Interviewer: The target is a coil-containing protein from Bacillaceae: MYKKITLANIERNNRCQLTDEQFKDVRKEIEYAIDGLNKGIEEGRDYFLDSYMRGYDCELIGMKRICSSIGISIFVNKEE

The starting design is a 76-residue minibinder: MTKEEQKKAILTAYENTVKETAKIVIEEIAEIFGLPEEEATEKFKEELAIKELPNFFIVVGRVYPFKERIAKIIDQ

Folding the sequences together gives this model.
């Protein structure tokens, strides 16, 4: 189980059609979302199951899928 | 991709996230309670009804507002 998620990198692929300004805004939203995940991990909140990390893993994966759909890859470090 | 195509891709990614996450939760319920998949699925639905939460909220809570914010940036 990891205690903290940090943003390692964000990459645009050749198919990403965001302007530099839009990409800058997307980076801010990703940072905000990761901060929210870390606050939840720190506070120990869980949604349904006894596995706190599974819920946060699913949310992180979902954010990665959304960004990937518009040509953005998110790379994180998971601190144990 | 056009803006409309990008927004549709975001919605599809979100819907797939909901489906895959629900599958993971159901598998965990089946393991924890020793249930076959069909019974674990019914228990998952019962837990959602008891908590009065939409199916996707329990398992993808932060992802919904995230997709909304990304979609707004696309419209800029």
């Amino acid at each position: 189980m990891y205690k903290k998620i940090t943003l390692a990198n964000i990459e645009r692929n050749n198919r990403c059609q965001l302007t530099d300004e839009q990409f800058k805004d997307v980076r801010k939203e990703i940072e905000y979302a990761i901060d929210g995940l870390n606050k939840g991990i720190e506070e120990g909140r869980d949604y349904f199951l006894d596995s706190y990390m599974r819920g946060y893993d699913c949310e992180l994966i979902g954010m990665k899928r959304i960004c990937s759909s518009i040509g953005i890859s998110i790379f994180v470090n998971k601190e144990e | 991709m056009t803006k409309e195509e990008q927004k549709k891709a975001i919605l599809t990614a979100y819907e797939n996230t909901v489906k895959e996450t629900a599958k993971i939760v159901i598998e965990e319920i089946a393991e924890i309670f020793g249930l076959p998949e069909e019974e674990a699925t019914e228990k998952f639905k019962e837990e959602l009804a008891i908590k009065e939460l939409p199916n996707f909220f329990i398992v993808v809570g932060r992802v919904y507002p995230f997709k909304e914010r990304i979609a707004k940036i696309i419209d800029q």

How does it sit?

Designer: Its first and third helices make most of the contacts. Binder Phe66 lies among target Glu29, Ile30, Ala33, Met63, Ile66 and Cys67, while binder Arg62 and Arg69 form salt bridges with target Glu59 and Glu29, respectively. All structures and outcomes here are computed, not measured.

Interviewer: What does Thr17→Ile/Phe66→Lys do to the binder?

Designer: Thr17 rests against target Gly62, and Phe66 fills that largely hydrophobic pocket. The variant scores far below the start, with no reliable pose. Burying a lysine's charge is a plausible cause, though neither mutation is isolated.

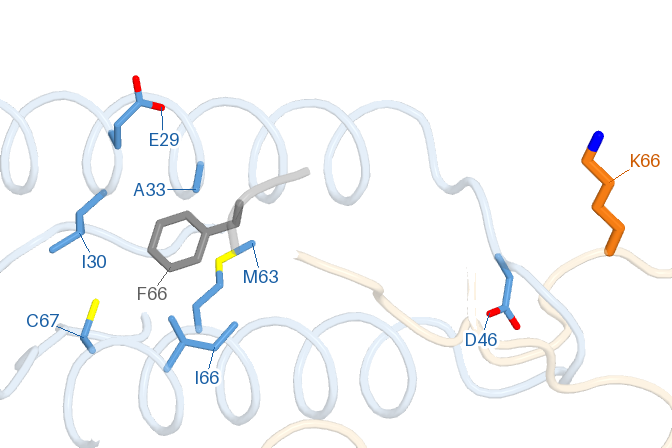
Phe66→Lys laid onto the earlier pose near target Ile30, Met63 and Ile66, with the old side chain gray, the new orange and target residues blue. Here and below, any dashes link polar atoms that lie close in one sampled model; the description keeps to bonds found in a majority of the models.

Interviewer: And Met1→Phe/Ala13→Leu?

Designer: Met1 makes a backbone hydrogen bond to target Gln17, and Ala13 nestles against target Arg65 and Ile66. The modelled interaction gets much weaker, and the binder's placement becomes uncertain. Leucine may need more room than position 13 offers.

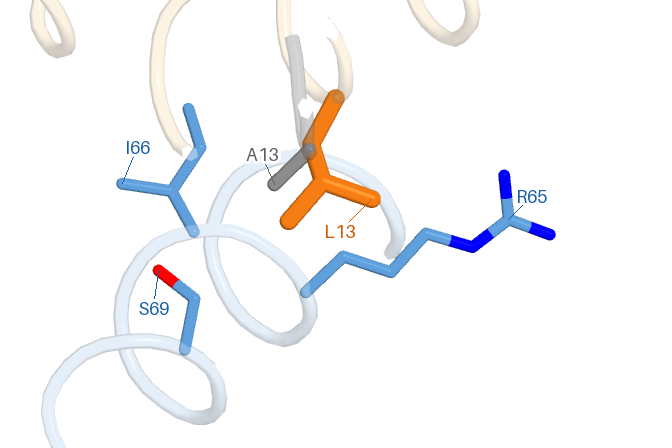
Ala13→Leu beside target Arg65, Ile66 and Ser69.

Interviewer: What about Ala13→Ser/Ile73→Phe?

Designer: Ala13 has those same neighbours, and Ile73 touches target Gln22, Asp25 and Val26. This scores level with the start and is not kept. Serine preserves alanine's contacts, probably because it is small, while the phenylalanine reaches target Glu29.

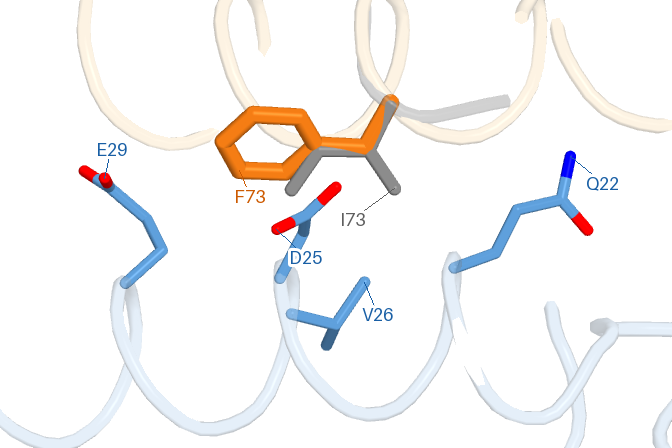
Ile73→Phe with target Gln22, Asp25, Val26 and Glu29.

Interviewer: How does Ile10→Glu/Val25→Pro/Phe66→Tyr/Arg69→Val fare?

Designer: On the target, Ile10 covers Ile66 and Ile70, Val25 meets Phe48, Phe66 occupies the pocket, and Arg69 touches Glu29 and Tyr32. The set is predicted to diminish binding sharply. No dependable pose emerges; suspects include a proline within a helix and a charge on a hydrophobic patch.

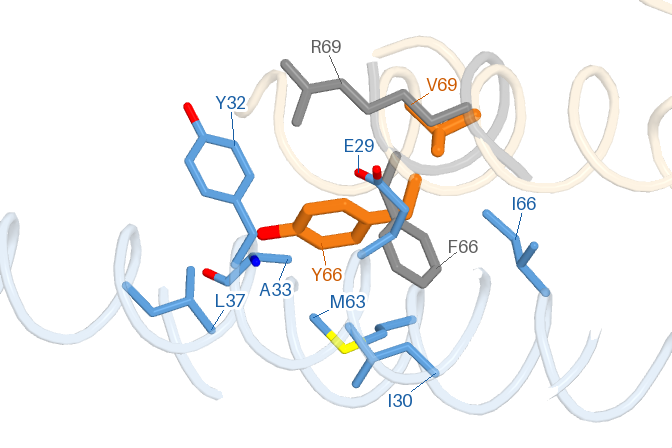
Phe66→Tyr/Arg69→Val near target Glu29, Tyr32 and Met63.

Interviewer: And Ile10→Glu/Arg62→Ile?

Designer: Ile10 covers those two isoleucines, while Arg62 pairs with target Glu59 and hydrogen-bonds to the backbone of target Gly36. The pair is expected to hurt badly. There is no trustworthy pose, but either the added charge or the removed salt bridge could be responsible.

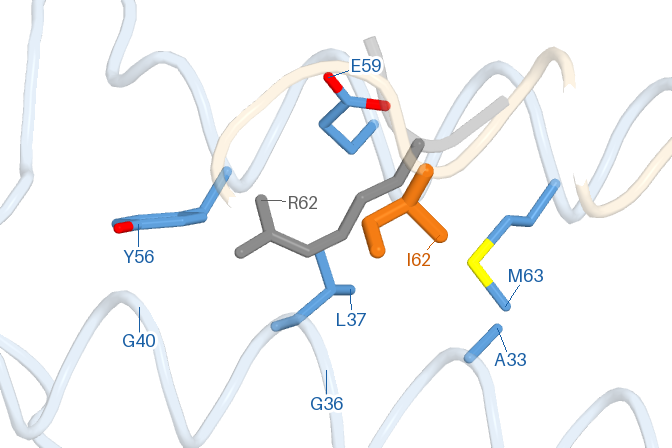
Arg62→Ile near target Gly36, Leu37 and Glu59.

Interviewer: What does Arg62→Lys do alone?

Designer: It replaces the same arginine at target Glu59 and Gly36, and scores far below the start, without a settled pose. Charge alone seems insufficient: the site probably needs arginine's reach and multiple hydrogen-bond donors.

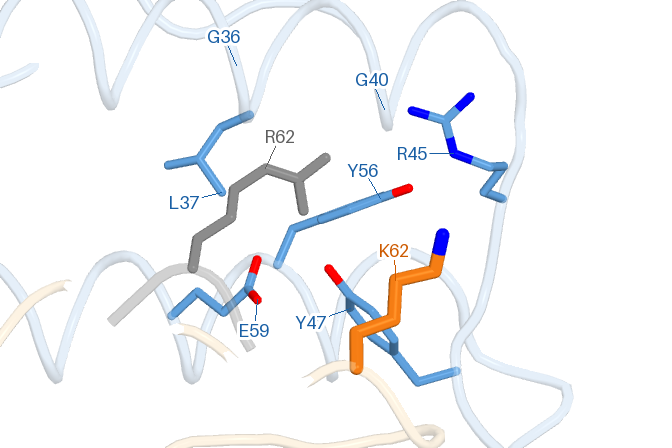
Arg62→Lys laid onto the earlier pose, with target Gly36, Leu37 and Glu59.

Interviewer: And Phe66→Leu/Arg69→Lys?

Designer: Phe66 holds the pocket, and Arg69 meets target Glu29 and Tyr32. Predicted binding is about unchanged, so the start stays. Leucine retains much of the pocket contact and lysine keeps the salt bridge, which may explain the tolerance.

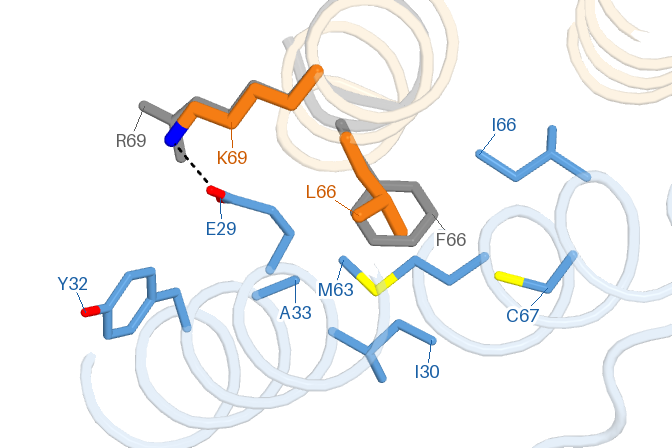
Phe66→Leu/Arg69→Lys among target Glu29, Ile30, Met63 and Ile66.

Interviewer: What happens with Gln6→Glu/Ala13→Arg/Glu47→Phe/Lys51→Ala?

Designer: On the target, Gln6 touches Ile70, Ala13 meets Arg65 and Ile66, Glu47 rests on Phe48, and Lys51 grazes Tyr47. The modelled interaction gets far weaker. The binder shifts, and its positions 6 and 13 lose steady contact. A bulky positive residue beside target Arg65 may push the first helix away.

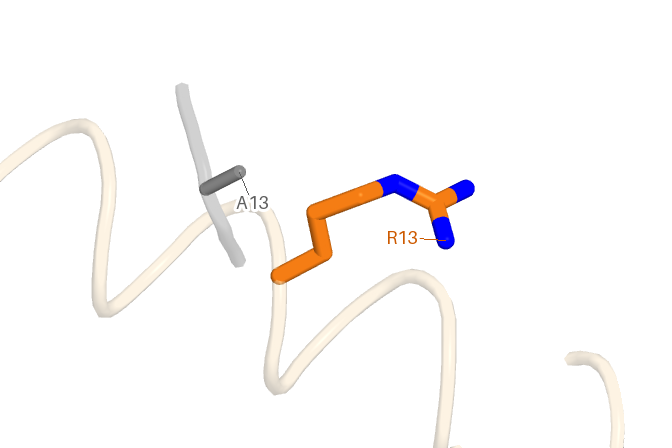
Ala13→Arg with the old binder laid onto the new pose and no target residue close enough to draw.

Interviewer: What about Ile58→Thr?

Designer: Ile58 leans on target Tyr47. The mutation is predicted to boost binding, giving a new best design so far. Threonine only brushes target Glu59, so the contacts don't explain the gain.

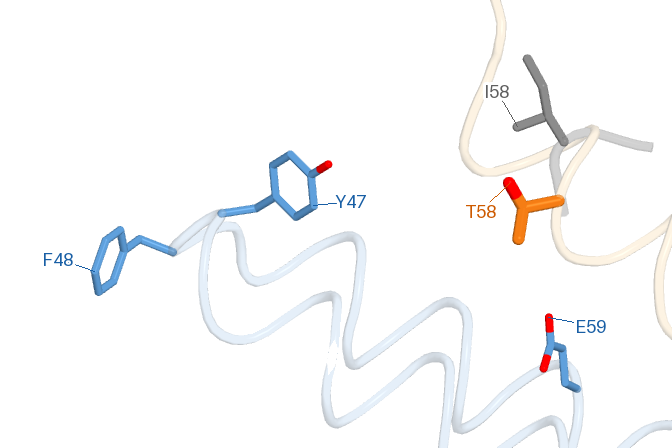
Ile58→Thr with target Tyr47, Phe48 and Glu59.

Interviewer: On that design, what does Lys8→Gln/Ile10→Met/Ile24→Val/Glu28→Ile do?

Designer: Lys8 has no steady partner. On the target, Ile10 touches Ile70, Ile24 meets Arg54 and Cys58, and Glu28 touches Ser51 and pairs with Arg54. The variant scores above the best design so far, and all four mutations carry forward. Met10 spans target Ile66 and Ile70, Ile28 adds target Phe48, and binder Glu31 takes over the salt bridge. Better hydrophobic coverage may be the reason, though no single mutation can claim it.

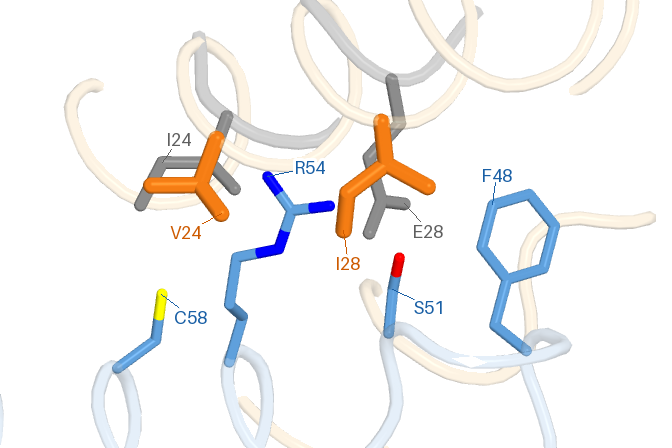
Glu28→Ile/Ile24→Val near target Phe48, Ser51, Arg54 and Cys58.

Interviewer: And Glu20→Asp/Ile28→Val/Asn55→Gln/Thr58→Gly?

Designer: Glu20 grazes target Arg65, Ile28 and Asn55 both touch target Phe48, and Thr58 has no steady contact. The variant scores about the same and is set aside. Asp20 forms a salt bridge with target Arg65 and Gln55 reaches target Tyr52 and Gly55, but packing lost elsewhere may offset that.

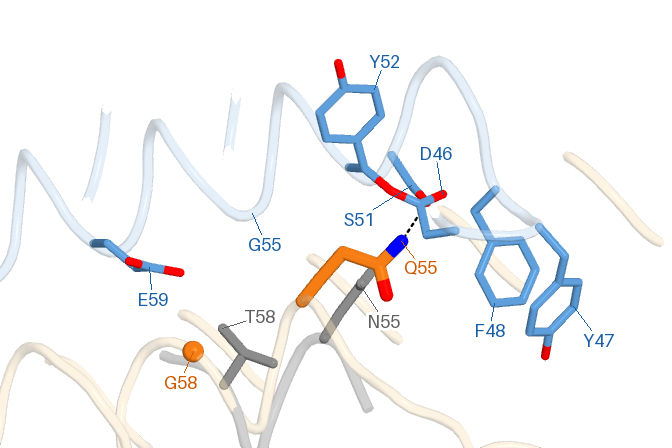
Asn55→Gln/Thr58→Gly near target Phe48, Tyr52, Gly55 and Glu59.

Interviewer: How about Glu38→Asp?

Designer: Glu38, on the second helix, makes no lasting target contact. The mutation is expected neither to help nor to hurt, and is dropped. Aspartate finds no partner either, which is presumably why.

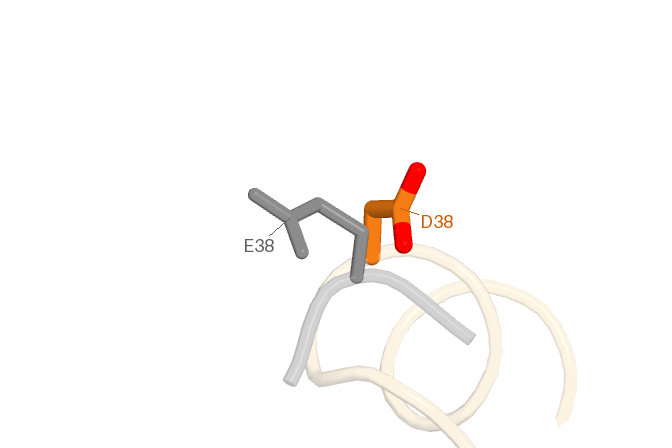
Glu38→Asp, with no target residue near enough to draw.

Interviewer: What comes of Met10→Phe/Thr17→Ser/Phe66→Val/Arg69→Leu?

Designer: The original residues meet the target's isoleucine patch, Gly62, pocket and Glu29, respectively. The modelled interaction gets much weaker, leaving no credible pose. Valine may underfill the pocket, and leucine cannot form a salt bridge, but the effects can't be separated.

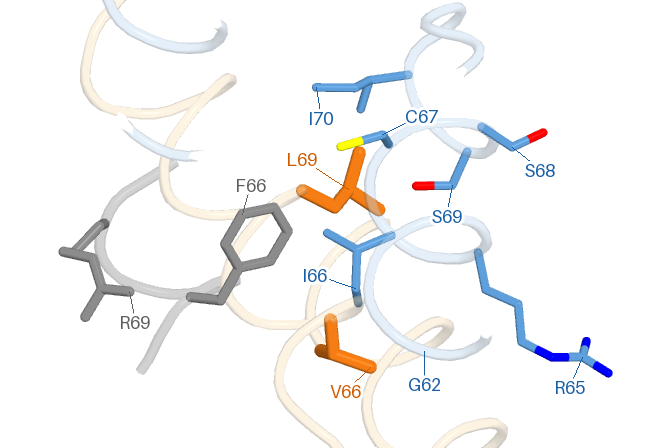
Phe66→Val/Arg69→Leu laid onto the earlier pose, with target Arg65, Ile66 and Cys67.

Interviewer: And Tyr14→Asn/Arg69→Lys?

Designer: Tyr14 skims target Ile66, and Arg69 pairs with target Glu29. This scores far below the best design so far. The pose moves, Lys69 touches Glu29 without a salt bridge, and the first helix sheds contacts. Since Lys69 is tolerated in an earlier variant, I suspect the loss of Tyr14, which may support the binder's fold.

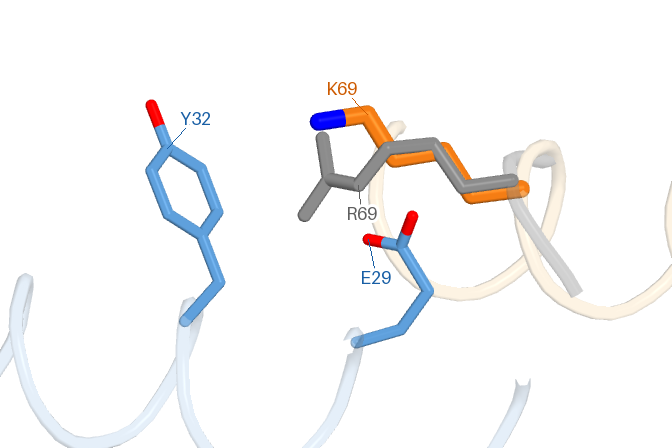
Arg69→Lys beside target Glu29 and Tyr32.

Interviewer: What about Asn16→Glu?

Designer: Asn16 only just reaches target Arg65. Predicted binding holds steady, and the mutation is not kept. Glutamate also stays at the fringe, apparently too marginal to form a salt bridge.

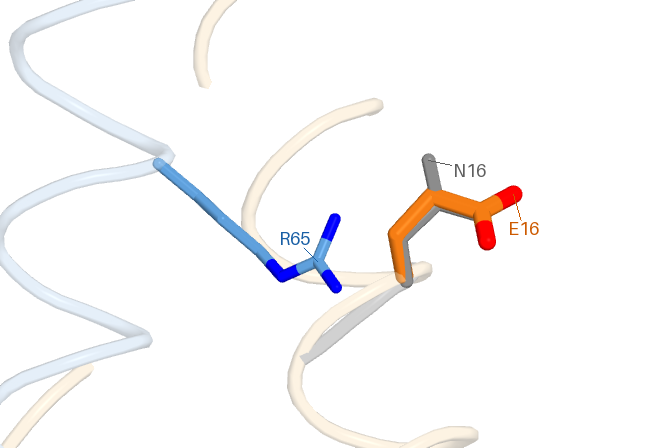
Asn16→Glu near target Arg65.

Interviewer: And Glu20→Leu/Ile32→Val?

Designer: Glu20 brushes target Arg65, while Ile32 lies against target Phe48 and Leu49. The variant roughly ties with the best design so far, which stays. Leu20 gains target Cys58 and Ile61 while Val32 loses contact, so the two may cancel.

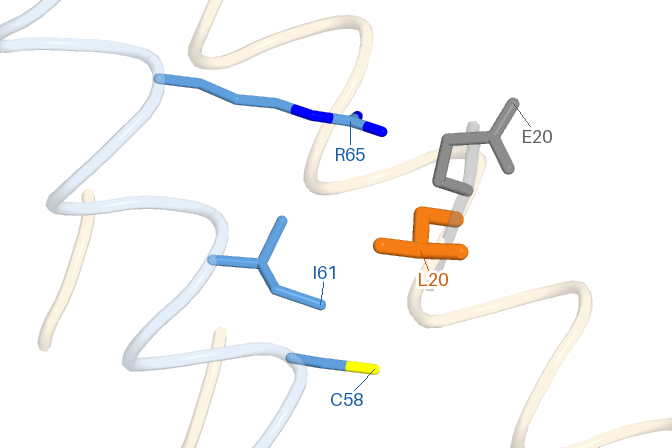
Glu20→Leu with target Cys58, Ile61 and Arg65.

Interviewer: How does Glu20→Ser/Asn55→Val fare?

Designer: Glu20 again grazes target Arg65, and Asn55 touches target Phe48. The modelled interaction gets stronger, and both mutations are kept. Ser20 hydrogen-bonds to Arg65, while Val55 lightly touches target Ser51 and Gly55. The hydrogen bond may contribute, but the variant with Asp20 also engages that arginine without a net gain, so the cause is uncertain.

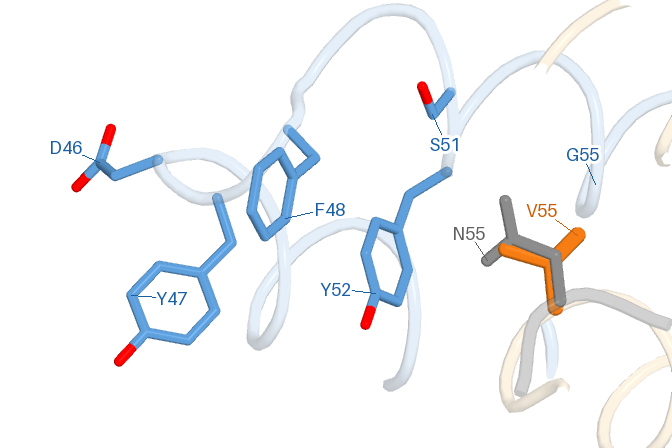
Asn55→Val near target Phe48, Ser51 and Gly55.

Interviewer: And Ala13→Arg/Arg62→His?

Designer: Ala13 sits against target Arg65 and Ile66, and Arg62 pairs with target Glu59. The combination is predicted to diminish binding greatly, with no convincing pose. Arginine may crowd position 13, and the shorter, mostly neutral histidine probably cannot sustain the salt bridge.

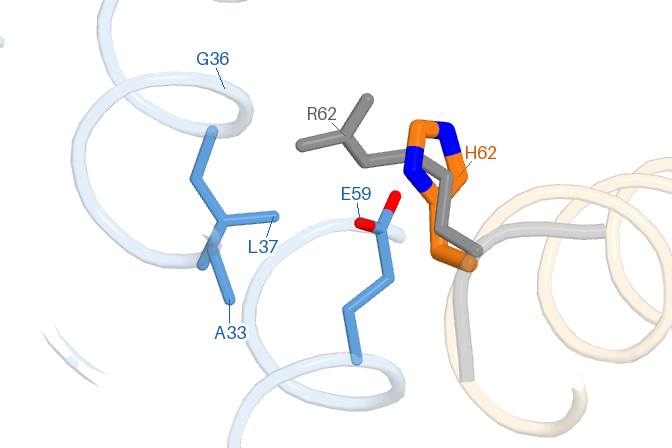
Arg62→His with target Ala33, Gly36, Leu37 and Glu59.

Interviewer: Which design comes out best overall?

Designer: The one carrying Lys8→Gln/Ile10→Met/Glu20→Ser/Ile24→Val/Glu28→Ile/Asn55→Val/Ile58→Thr. It scores far above the start, with a confidently predicted interface. Its sequence is: MTKEEQKQAMLTAYENTVKSTAKVVIEIIAEIFGLPEEEATEKFKEELAIKELPVFFTVVGRVYPFKERIAKIIDQ

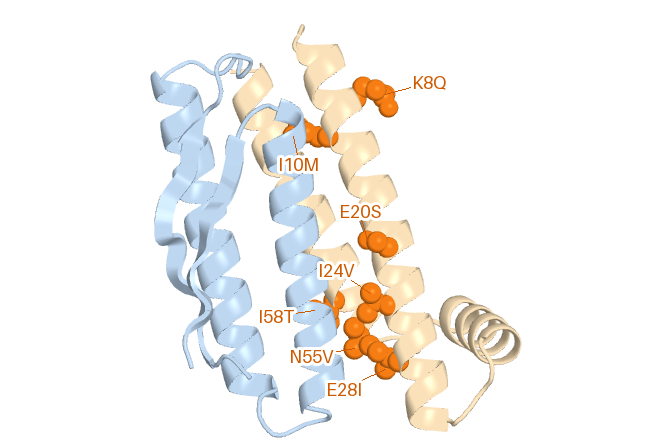
The final complex, with the target pale blue, the binder pale orange and side chains that differ from the start as orange spheres.

Interviewer: So what does this target want from a binder?

Designer: On the binder's third helix, the predictions favor arginine at 62, facing target Glu59, where even lysine scores far lower. They favor a sizeable hydrophobic residue at 66, phenylalanine or leucine, for the pocket, and a positive charge at 69 for target Glu29. Threonine is preferred to isoleucine at 58.

On the first helix, they favor a hydrophobic residue at 10 over target Ile66 and Ile70, and a small one at 13. Met10, Val24 and Ile28 are expected to help as part of a group, with binder glutamates pairing with target Arg54, as is Ser20 together with Val55.

They argue against replacing binder Arg62. Less certainly, because the evidence comes from combined mutations, they also argue against charge at 10 or 66, bulk at 13, proline in the first helix and the loss of binder Tyr14.